# Minibinder substitutions against the kinesin-like protein KIF3A

Target, KIF3A: MVDRSVFQAELEKAQKDALKAKQDHDLLVEELKVQKKITLIDQLRSEMDEVKTSADELRGKMDLLASEQDATKEDLTSTKVQLRVMREKADKWSQLNEDPWA

Starting minibinder: MSKKERIKEVARRLVKEVERIAEEKANKVSEESKERLKEAKAAGDIDEVLDVIIAEMEGLLSINRAAVAKVARIIERAEELLEEEEEEEEA

Modelled complex:
Amino acid sequence: MVDRSVFQAELEKAQKDALKAKQDHDLLVEELKVQKKITLIDQLRSEMDEVKTSADELRGKMDLLASEQDATKEDLTSTKVQLRVMREKADKWSQLNEDPWA
Amino acid sequence: MSKKERIKEVARRLVKEVERIAEEKANKVSEESKERLKEAKAAGDIDEVLDVIIAEMEGLLSINRAAVAKVARIIERAEELLEEEEEEEEA
């Protein structure tokens, strides 16, 4: 037959163990959430690298297309704006890829 | 202006417009992220810092994927039209 004081001590230990297990579970859940976000950032960086490669290929095609054209008055204005925008985008993407936080 | 030159000029103007719109949208995404990131860093909230970085990267990725797809289609169509014009001149 279990003594009342022994039963109460066993109950208190079980309650303490349950609290500890819940605290351990909550910490693990938070760690997994952070790990998932870091993994997603790495994946997004890789996808941004793929987009940069595609943009560089398209810039090459536009440069080839422009080099086969005789100069016109309208082309001079359009070419200057296009080159500036493409250069700015390439620089911005390069800065994101060189960010040390990854 | 020859037909070939007109095709090239229309393509350049369409690409320019796509690039202008993409730059405008990208600047908005970066501006919105800047204030949120500053607040998250000051609070020491690592989860919020990561969320801001993810949201900016997803926004920029979406904008640039759409722009690349549109530019690719413009160039492909221009190349098709130029090839057709060359075949007609040789026939």

All structures and binding outcomes here come from computational prediction, not from measurement.

## 1. M57H

M57H is predicted to destabilize the complex severely. In the starting design, binder Met57 on the second helix lies against target Ile41, Leu44, Arg45 and Met48. The mutant has no reliable pose, probably because a rigid, polar ring is a poor replacement for a flexible hydrophobic chain on this largely greasy patch.

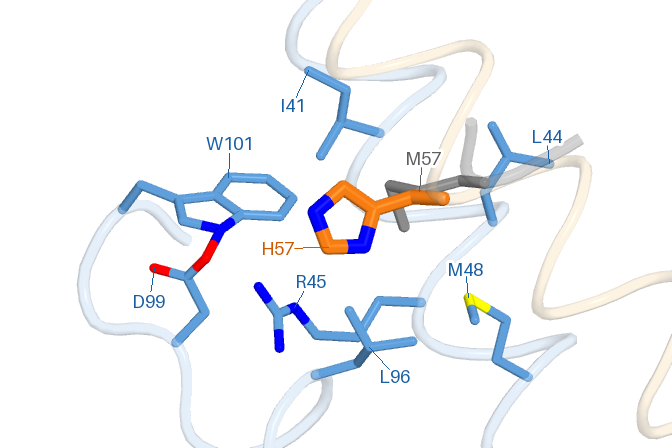
M57H near target Ile41, Leu44, Arg45 and Met48, with the old side chain gray, the new one orange and target residues blue. Here and below, any dashes link polar atoms that lie close in one sampled model; the text follows the consensus of the predictions, so the two can differ.

## 2. M1Y

M1Y leaves the ranking essentially unchanged. Binder Met1, in the terminal loop, only grazes target Glu74, and tyrosine finds no lasting partner. Although the pose shifts, this position appears to contribute little, and the starting design remains the current lead.

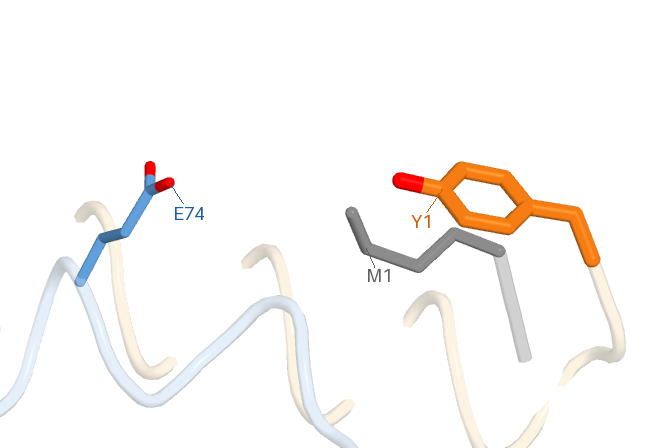
M1Y beside target Glu74.

## 3. D47K + L61P + E79P

D47K + L61P + E79P comes out far behind in the prediction, without a dependable pose. In the current lead, binder Asp47 pairs with target Lys37 but sits near the like-charged Glu30, Leu61 rests on target Glu47 and Met48, and Glu79 brushes target Lys61. Proline cannot donate a backbone hydrogen bond, so two of them plausibly disrupt the second helix, though no substitution is tested alone.

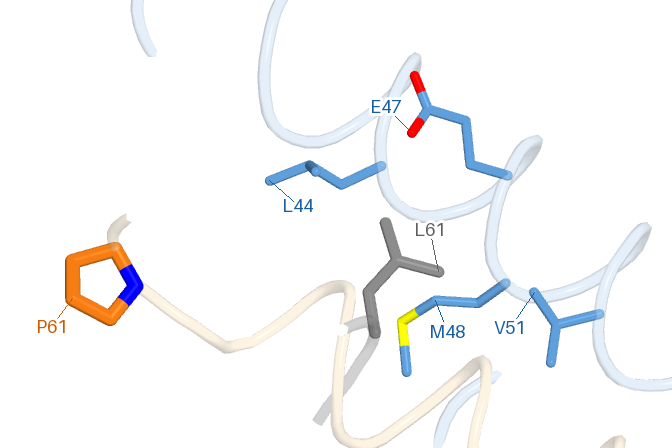
L61P with target Leu44, Glu47, Met48 and Val51.

## 4. I46Q + M57L + R77E

I46Q + M57L + R77E is predicted to boost binding and becomes the current lead. Binder Leu57 keeps methionine's contacts with target Ile41, Leu44 and Arg45, though not Met48. Positions 46 and 77 previously had no consistent partners; now Gln46 skims target Val34 and Glu77 meets target Trp93. In the shifted pose, binder Val18 also reaches Trp101 in the target's tail. The gain cannot be assigned to one substitution, but leucine evidently preserves the hydrophobic character of position 57.

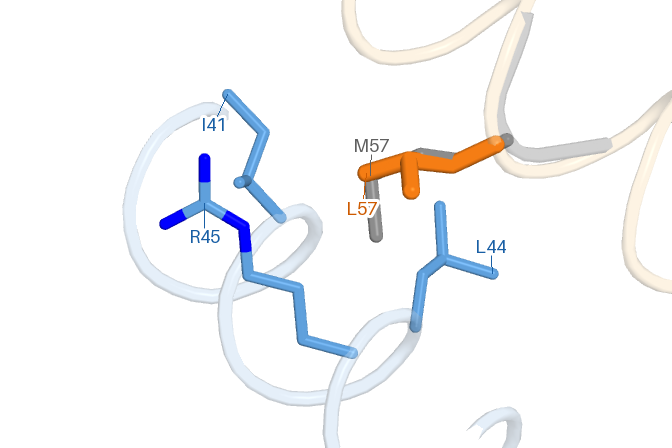
M57L against target Ile41, Leu44 and Arg45.

## 5. R6I + L60F + A67G

With R6I + L60F + A67G, the design ranks far lower and cannot be placed with confidence. Before the change, binder Arg6 lies on target Met86, Leu60 lightly touches target Met48, and Ala67 contacts target Trp101. Glycine may weaken the helix and phenylalanine may crowd its neighbors, but their effects cannot be separated from the loss of Arg6.

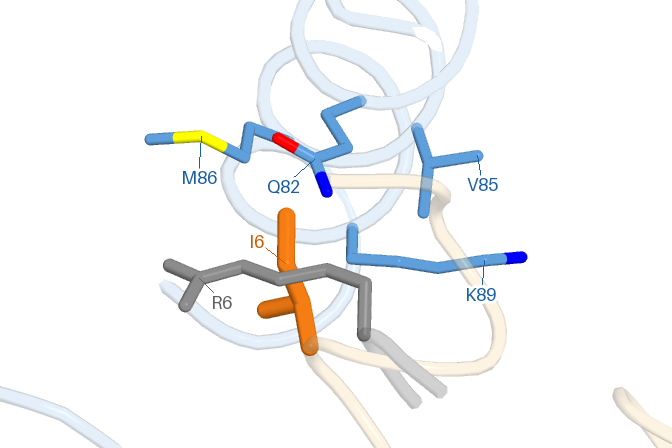
R6I near target Gln82, Val85, Met86 and Lys89.

## 6. V10W + V15I + K25L + E84Q

V10W + V15I + K25L + E84Q is predicted to diminish binding. Binder Ile15 sits more firmly on target Met62 than valine does, and Leu25 retains lysine's contact with target Trp101. However, Trp10 loses valine's contact with target Trp93, and Gln84 gives up a faint one with target Lys92. As the pose moves, binder Leu14 and Val18 also leave the target's tail. These losses may outweigh the local gain.

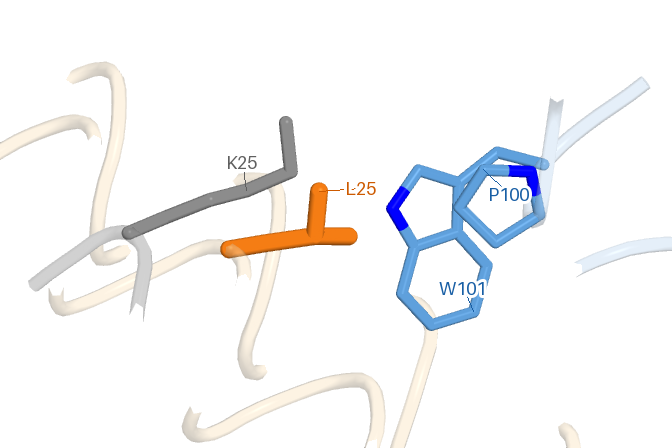
K25L alongside target Pro100 and Trp101.

## 7. R6V + E17V + E79W + E84W

The mutant R6V + E17V + E79W + E84W ranks lower than the current lead. Binder Trp79 gains packing against target Leu65 and Glu68, but positions 6, 17 and 84 lose their respective contacts with target Met86, Pro100 and Lys92. Binder Val10 and Leu14 also part from target Trp93 in the altered pose. The added hydrophobic surface mostly finds no partner, which may explain the decline.

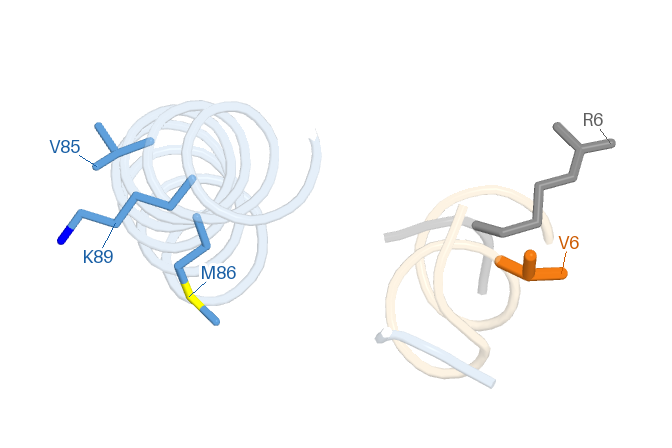
R6V with target Val85, Met86 and Lys89.

## 8. A11Y + I21R + K70W

A11Y + I21R + K70W comes out behind in the prediction. Binder Ile21 and Lys70 originally rest on target Pro100 and Trp101, with Lys70 hydrogen bonding to the Trp101 backbone. In the mutant, Arg21 meets target Glu98 instead, and Trp70 lies on target Trp93 and Leu96. Tyr11, like alanine, makes only glancing contacts. The shifted pose adds a hydrogen bond from binder Arg6 to target Thr79 and a salt bridge from binder Glu77 to target Lys89, apparently too little to compensate.

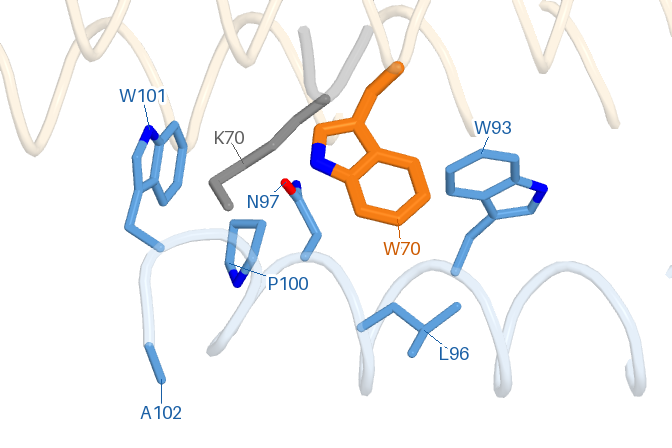
K70W among target Trp93, Leu96, Pro100 and Trp101.

## 9. S2I + A11Q + I63K

S2I + A11Q + I63K is predicted to destabilize the complex greatly, leaving no trustworthy pose. In the current lead, binder Ser2 grazes target Gln82, Ala11 grazes target Met62 and Trp93, and Ile63 lies against target Trp101. A charge at hydrophobic position 63, or extra bulk at 11, could upset the binder's own packing as well as the interface. The cause remains unresolved.

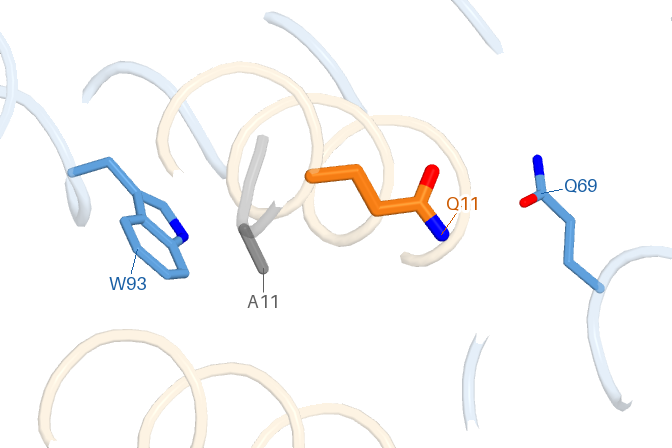
A11Q near target Gln69 and Trp93.

## 10. V68N

V68N comes out ahead in the prediction and is carried forward. Binder Asn68 keeps valine's packing on target Ala55 and Leu58 and adds a hydrogen bond to the backbone of target Val51. The pose adjusts, bringing binder Leu61 onto target Leu44. A compact amide seems to suit this site by offering a polar contact without much bulk, although the repositioning may matter as much as the bond.

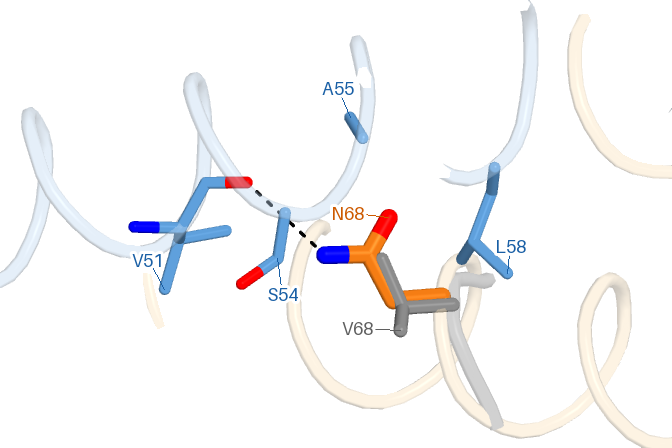
V68N facing target Val51, Ser54, Ala55 and Leu58.

## 11. E58Q

E58Q makes no appreciable difference to predicted binding. Binder Gln58 lies on target Leu44 just as glutamate does, while binder Leu60 slips off target Met48. The contact at 58 probably depends on the side chain's carbon stem more than its charge. The current lead keeps Glu58.

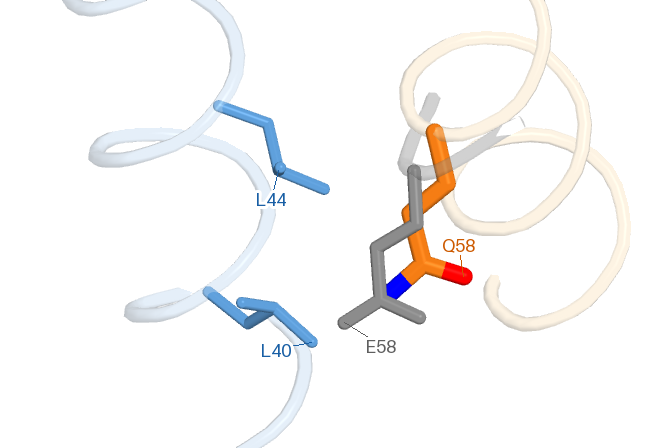
E58Q next to target Leu40 and Leu44.

## 12. K8R + R12N + K16N + D47L

K8R + R12N + K16N + D47L is predicted to stabilize the complex, and this mutant takes over as the current lead. On the binder's first helix, Arg8 trades lysine's packing on target Leu65 for a hydrogen bond to its backbone and contact with Ala66. Asn12 and Asn16, replacing residues that scarcely engage the target, both hydrogen bond to target Arg59. Asn12 and binder Val15 also settle on target Met62.

On the second helix, Leu47 removes a negative charge near target Glu30 and lies against target Lys33, Val34 and Lys37. Binder Leu14 and Val18 release the target's tail as the pose shifts. Relieving like-charge repulsion near both Arg59 and Glu30 is a plausible explanation, but the substitutions share the credit.

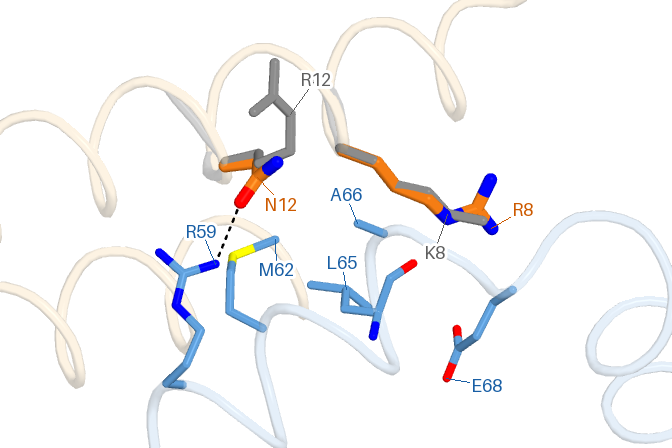
K8R and R12N with target Arg59, Met62, Leu65, Ala66 and Glu68.

## 13. R8K + N16K + L57M + L60K

R8K + N16K + L57M + L60K ranks about level with the current lead and is not kept. Binder Lys8 forms a salt bridge with target Asp70 and hydrogen bonds to the backbone of target Glu68 instead of Leu65. Met57 regains target Met48, which Lys60 touches as leucine does. Meanwhile, Lys16 loses the hydrogen bond to target Arg59, and binder Leu61 leaves target Leu44. Gains and losses may cancel.

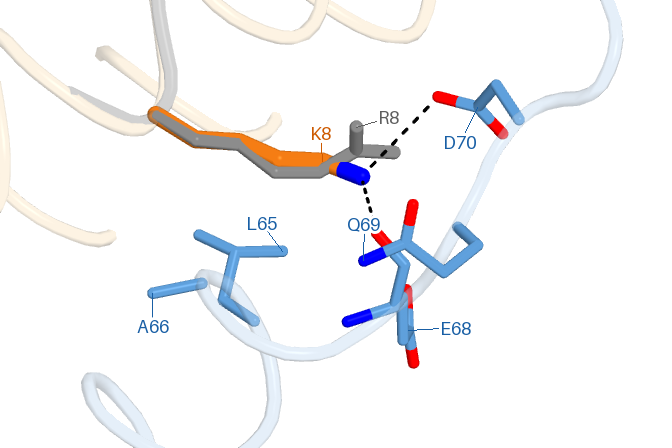
R8K near target Leu65, Ala66, Glu68 and Asp70.

## 14. R65H

For R65H, the prediction is effectively a tie, so Arg65 stays. The binder gives up its salt bridge with target Glu47, and His65 rests on target Val51 instead. In the shifted pose, binder Leu61 loses Val51, while Leu14, Glu17 and Val18 reach the target's tail. The salt bridge therefore seems replaceable.

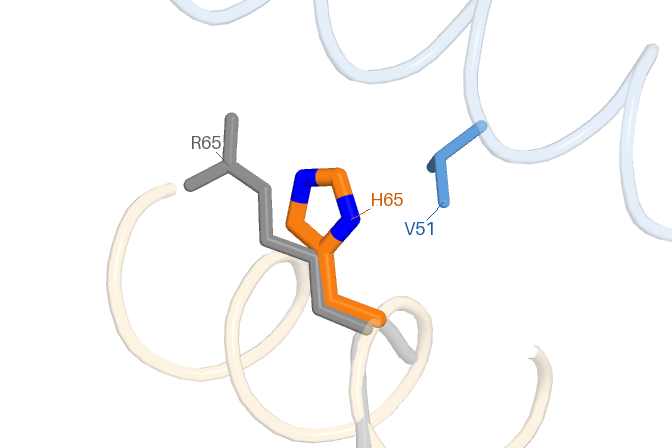
R65H beside target Val51.

## 15. N68M

N68M is predicted to diminish binding. Binder Met68 spreads across target Val51, Ser54, Ala55 and Leu58 but cannot make asparagine's hydrogen bond. The pose changes, separating binder Asn12 from target Met62 and binder Leu61 from target Val51, despite new contacts with the target's tail. The longer side chain may disturb the fit of its neighbors.

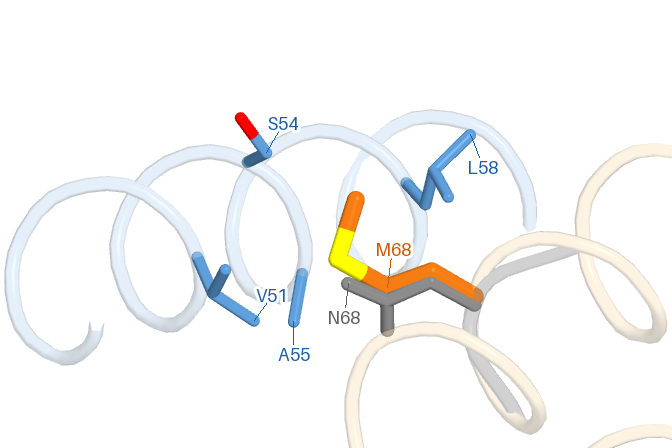
N68M against target Val51, Ser54, Ala55 and Leu58.

## 16. E19N

E19N neither raises nor lowers the ranking noticeably, and the current lead stands. Binder Glu19 forms a salt bridge with target Arg59, whereas asparagine has no persistent contact. Binder Asn12 and Asn16 already engage that arginine, perhaps making the bridge dispensable.

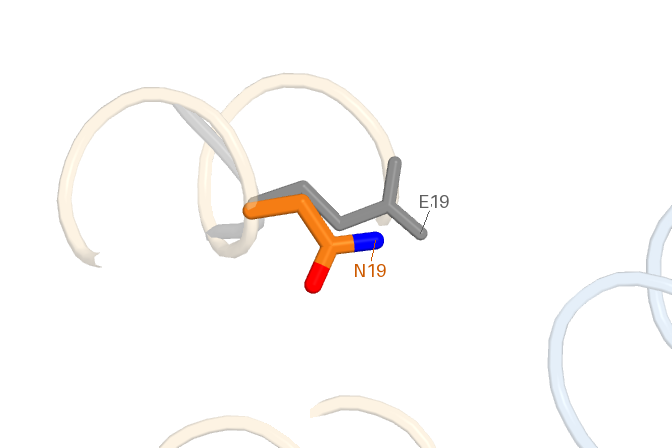
E19N, with no target residue close enough to be drawn.

## 17. R8K + L60K + N68V

R8K + L60K + N68V comes out roughly even in the prediction and is not adopted. Binder Lys8 again pairs with target Asp70, while Lys60 has only slight contact with target Met48. Val68 lies on target Ser54, Ala55 and Leu58 without the hydrogen bond to Val51, and binder Leu61 loses target Leu44. That hydrogen bond is thus not essential here, possibly because Lys8 compensates.

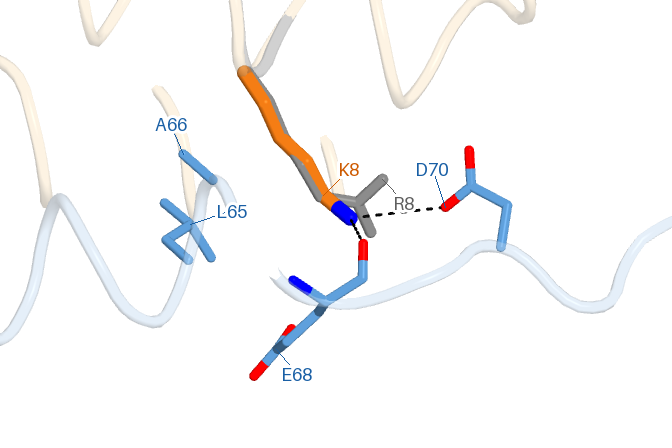
R8K with target Leu65, Ala66, Glu68 and Asp70.

## 18. L61K + N68Q + E79N + L82I

L61K + N68Q + E79N + L82I ranks far lower. Binder Lys61 forms a salt bridge with target Glu47 and still touches Met48, but loses leucine's packing on target Leu44 and Val51. Binder Arg65 no longer pairs with that glutamate. Gln68 preserves the backbone hydrogen bond, yet Asn79 loses the salt bridge to target Lys61, Ile82 only skims target Leu65, and binder Ile75 leaves target Leu58 and Lys61. Eroded packing along the second helix is a likely cause, though no single substitution can be blamed.

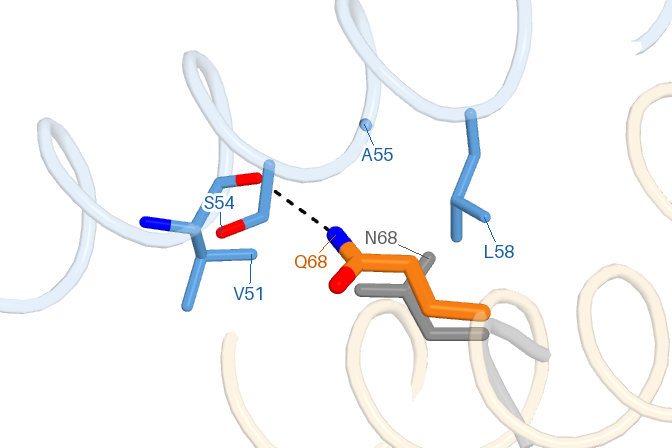
N68Q near target Val51, Ser54, Ala55 and Leu58.

## The final design and what the target favors

The best design overall is mutant 12, which carries K8R + R12N + K16N + I46Q + D47L + M57L + V68N + R77E. It ranks far higher than the start, and its interface is predicted with confidence.

Final sequence: MSKKERIREVANRLVNEVERIAEEKANKVSEESKERLKEAKAAGDQLEVLDVIIAELEGLLSINRAANAKVARIIEEAEELLEEEEEEEEA

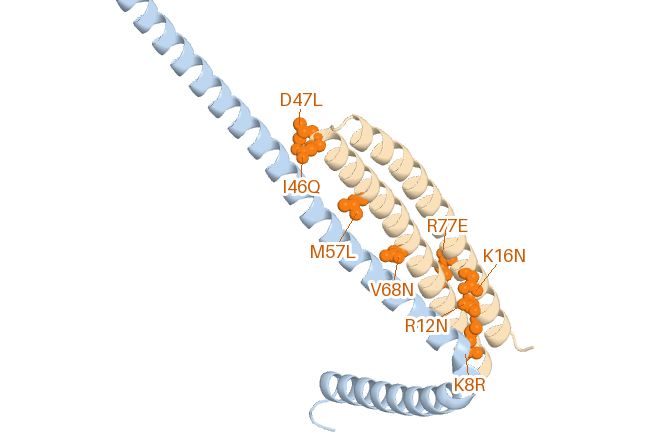
The final complex, with the target pale blue, the binder pale orange and side chains that differ from the start as orange spheres.

The predictions favor a long hydrophobic stripe on the binder's second helix. Leu47, Leu50, Ile53 and Ile54 cover the target from Val34 to Ile41. Leu57 and Leu61 continue from Ile41 to Val51, and Val71, Ala72 and Ile75 gather around target Leu58. Binder position 57 accepts leucine or methionine. Position 68 favors a compact residue: asparagine wins the direct comparison, and valine is tolerated.

Polar contacts border this stripe. The favored first helix offers arginine or lysine at 8, near target Leu65, and neutral hydrogen-bonding residues at 12 and 16 for target Arg59, while Ala11 and Val15 rest on target Met62. Binder Asp51 and Glu79 pair with target Lys37 and Lys61, although neither is tested alone. The charges at binder positions 19, 58 and 65 can each be removed with little predicted effect.

The clearest things to avoid are histidine at binder position 57 and methionine at 68. Combined mutants also argue, less directly, against proline or glycine within the second helix, charges at hydrophobic positions 61 and 63, and like charges facing target Glu30 or Arg59. Extra contacts with the target's tail do not reliably improve predicted binding, so the models favor a close fit along the target helix from Lys33 to Ala66.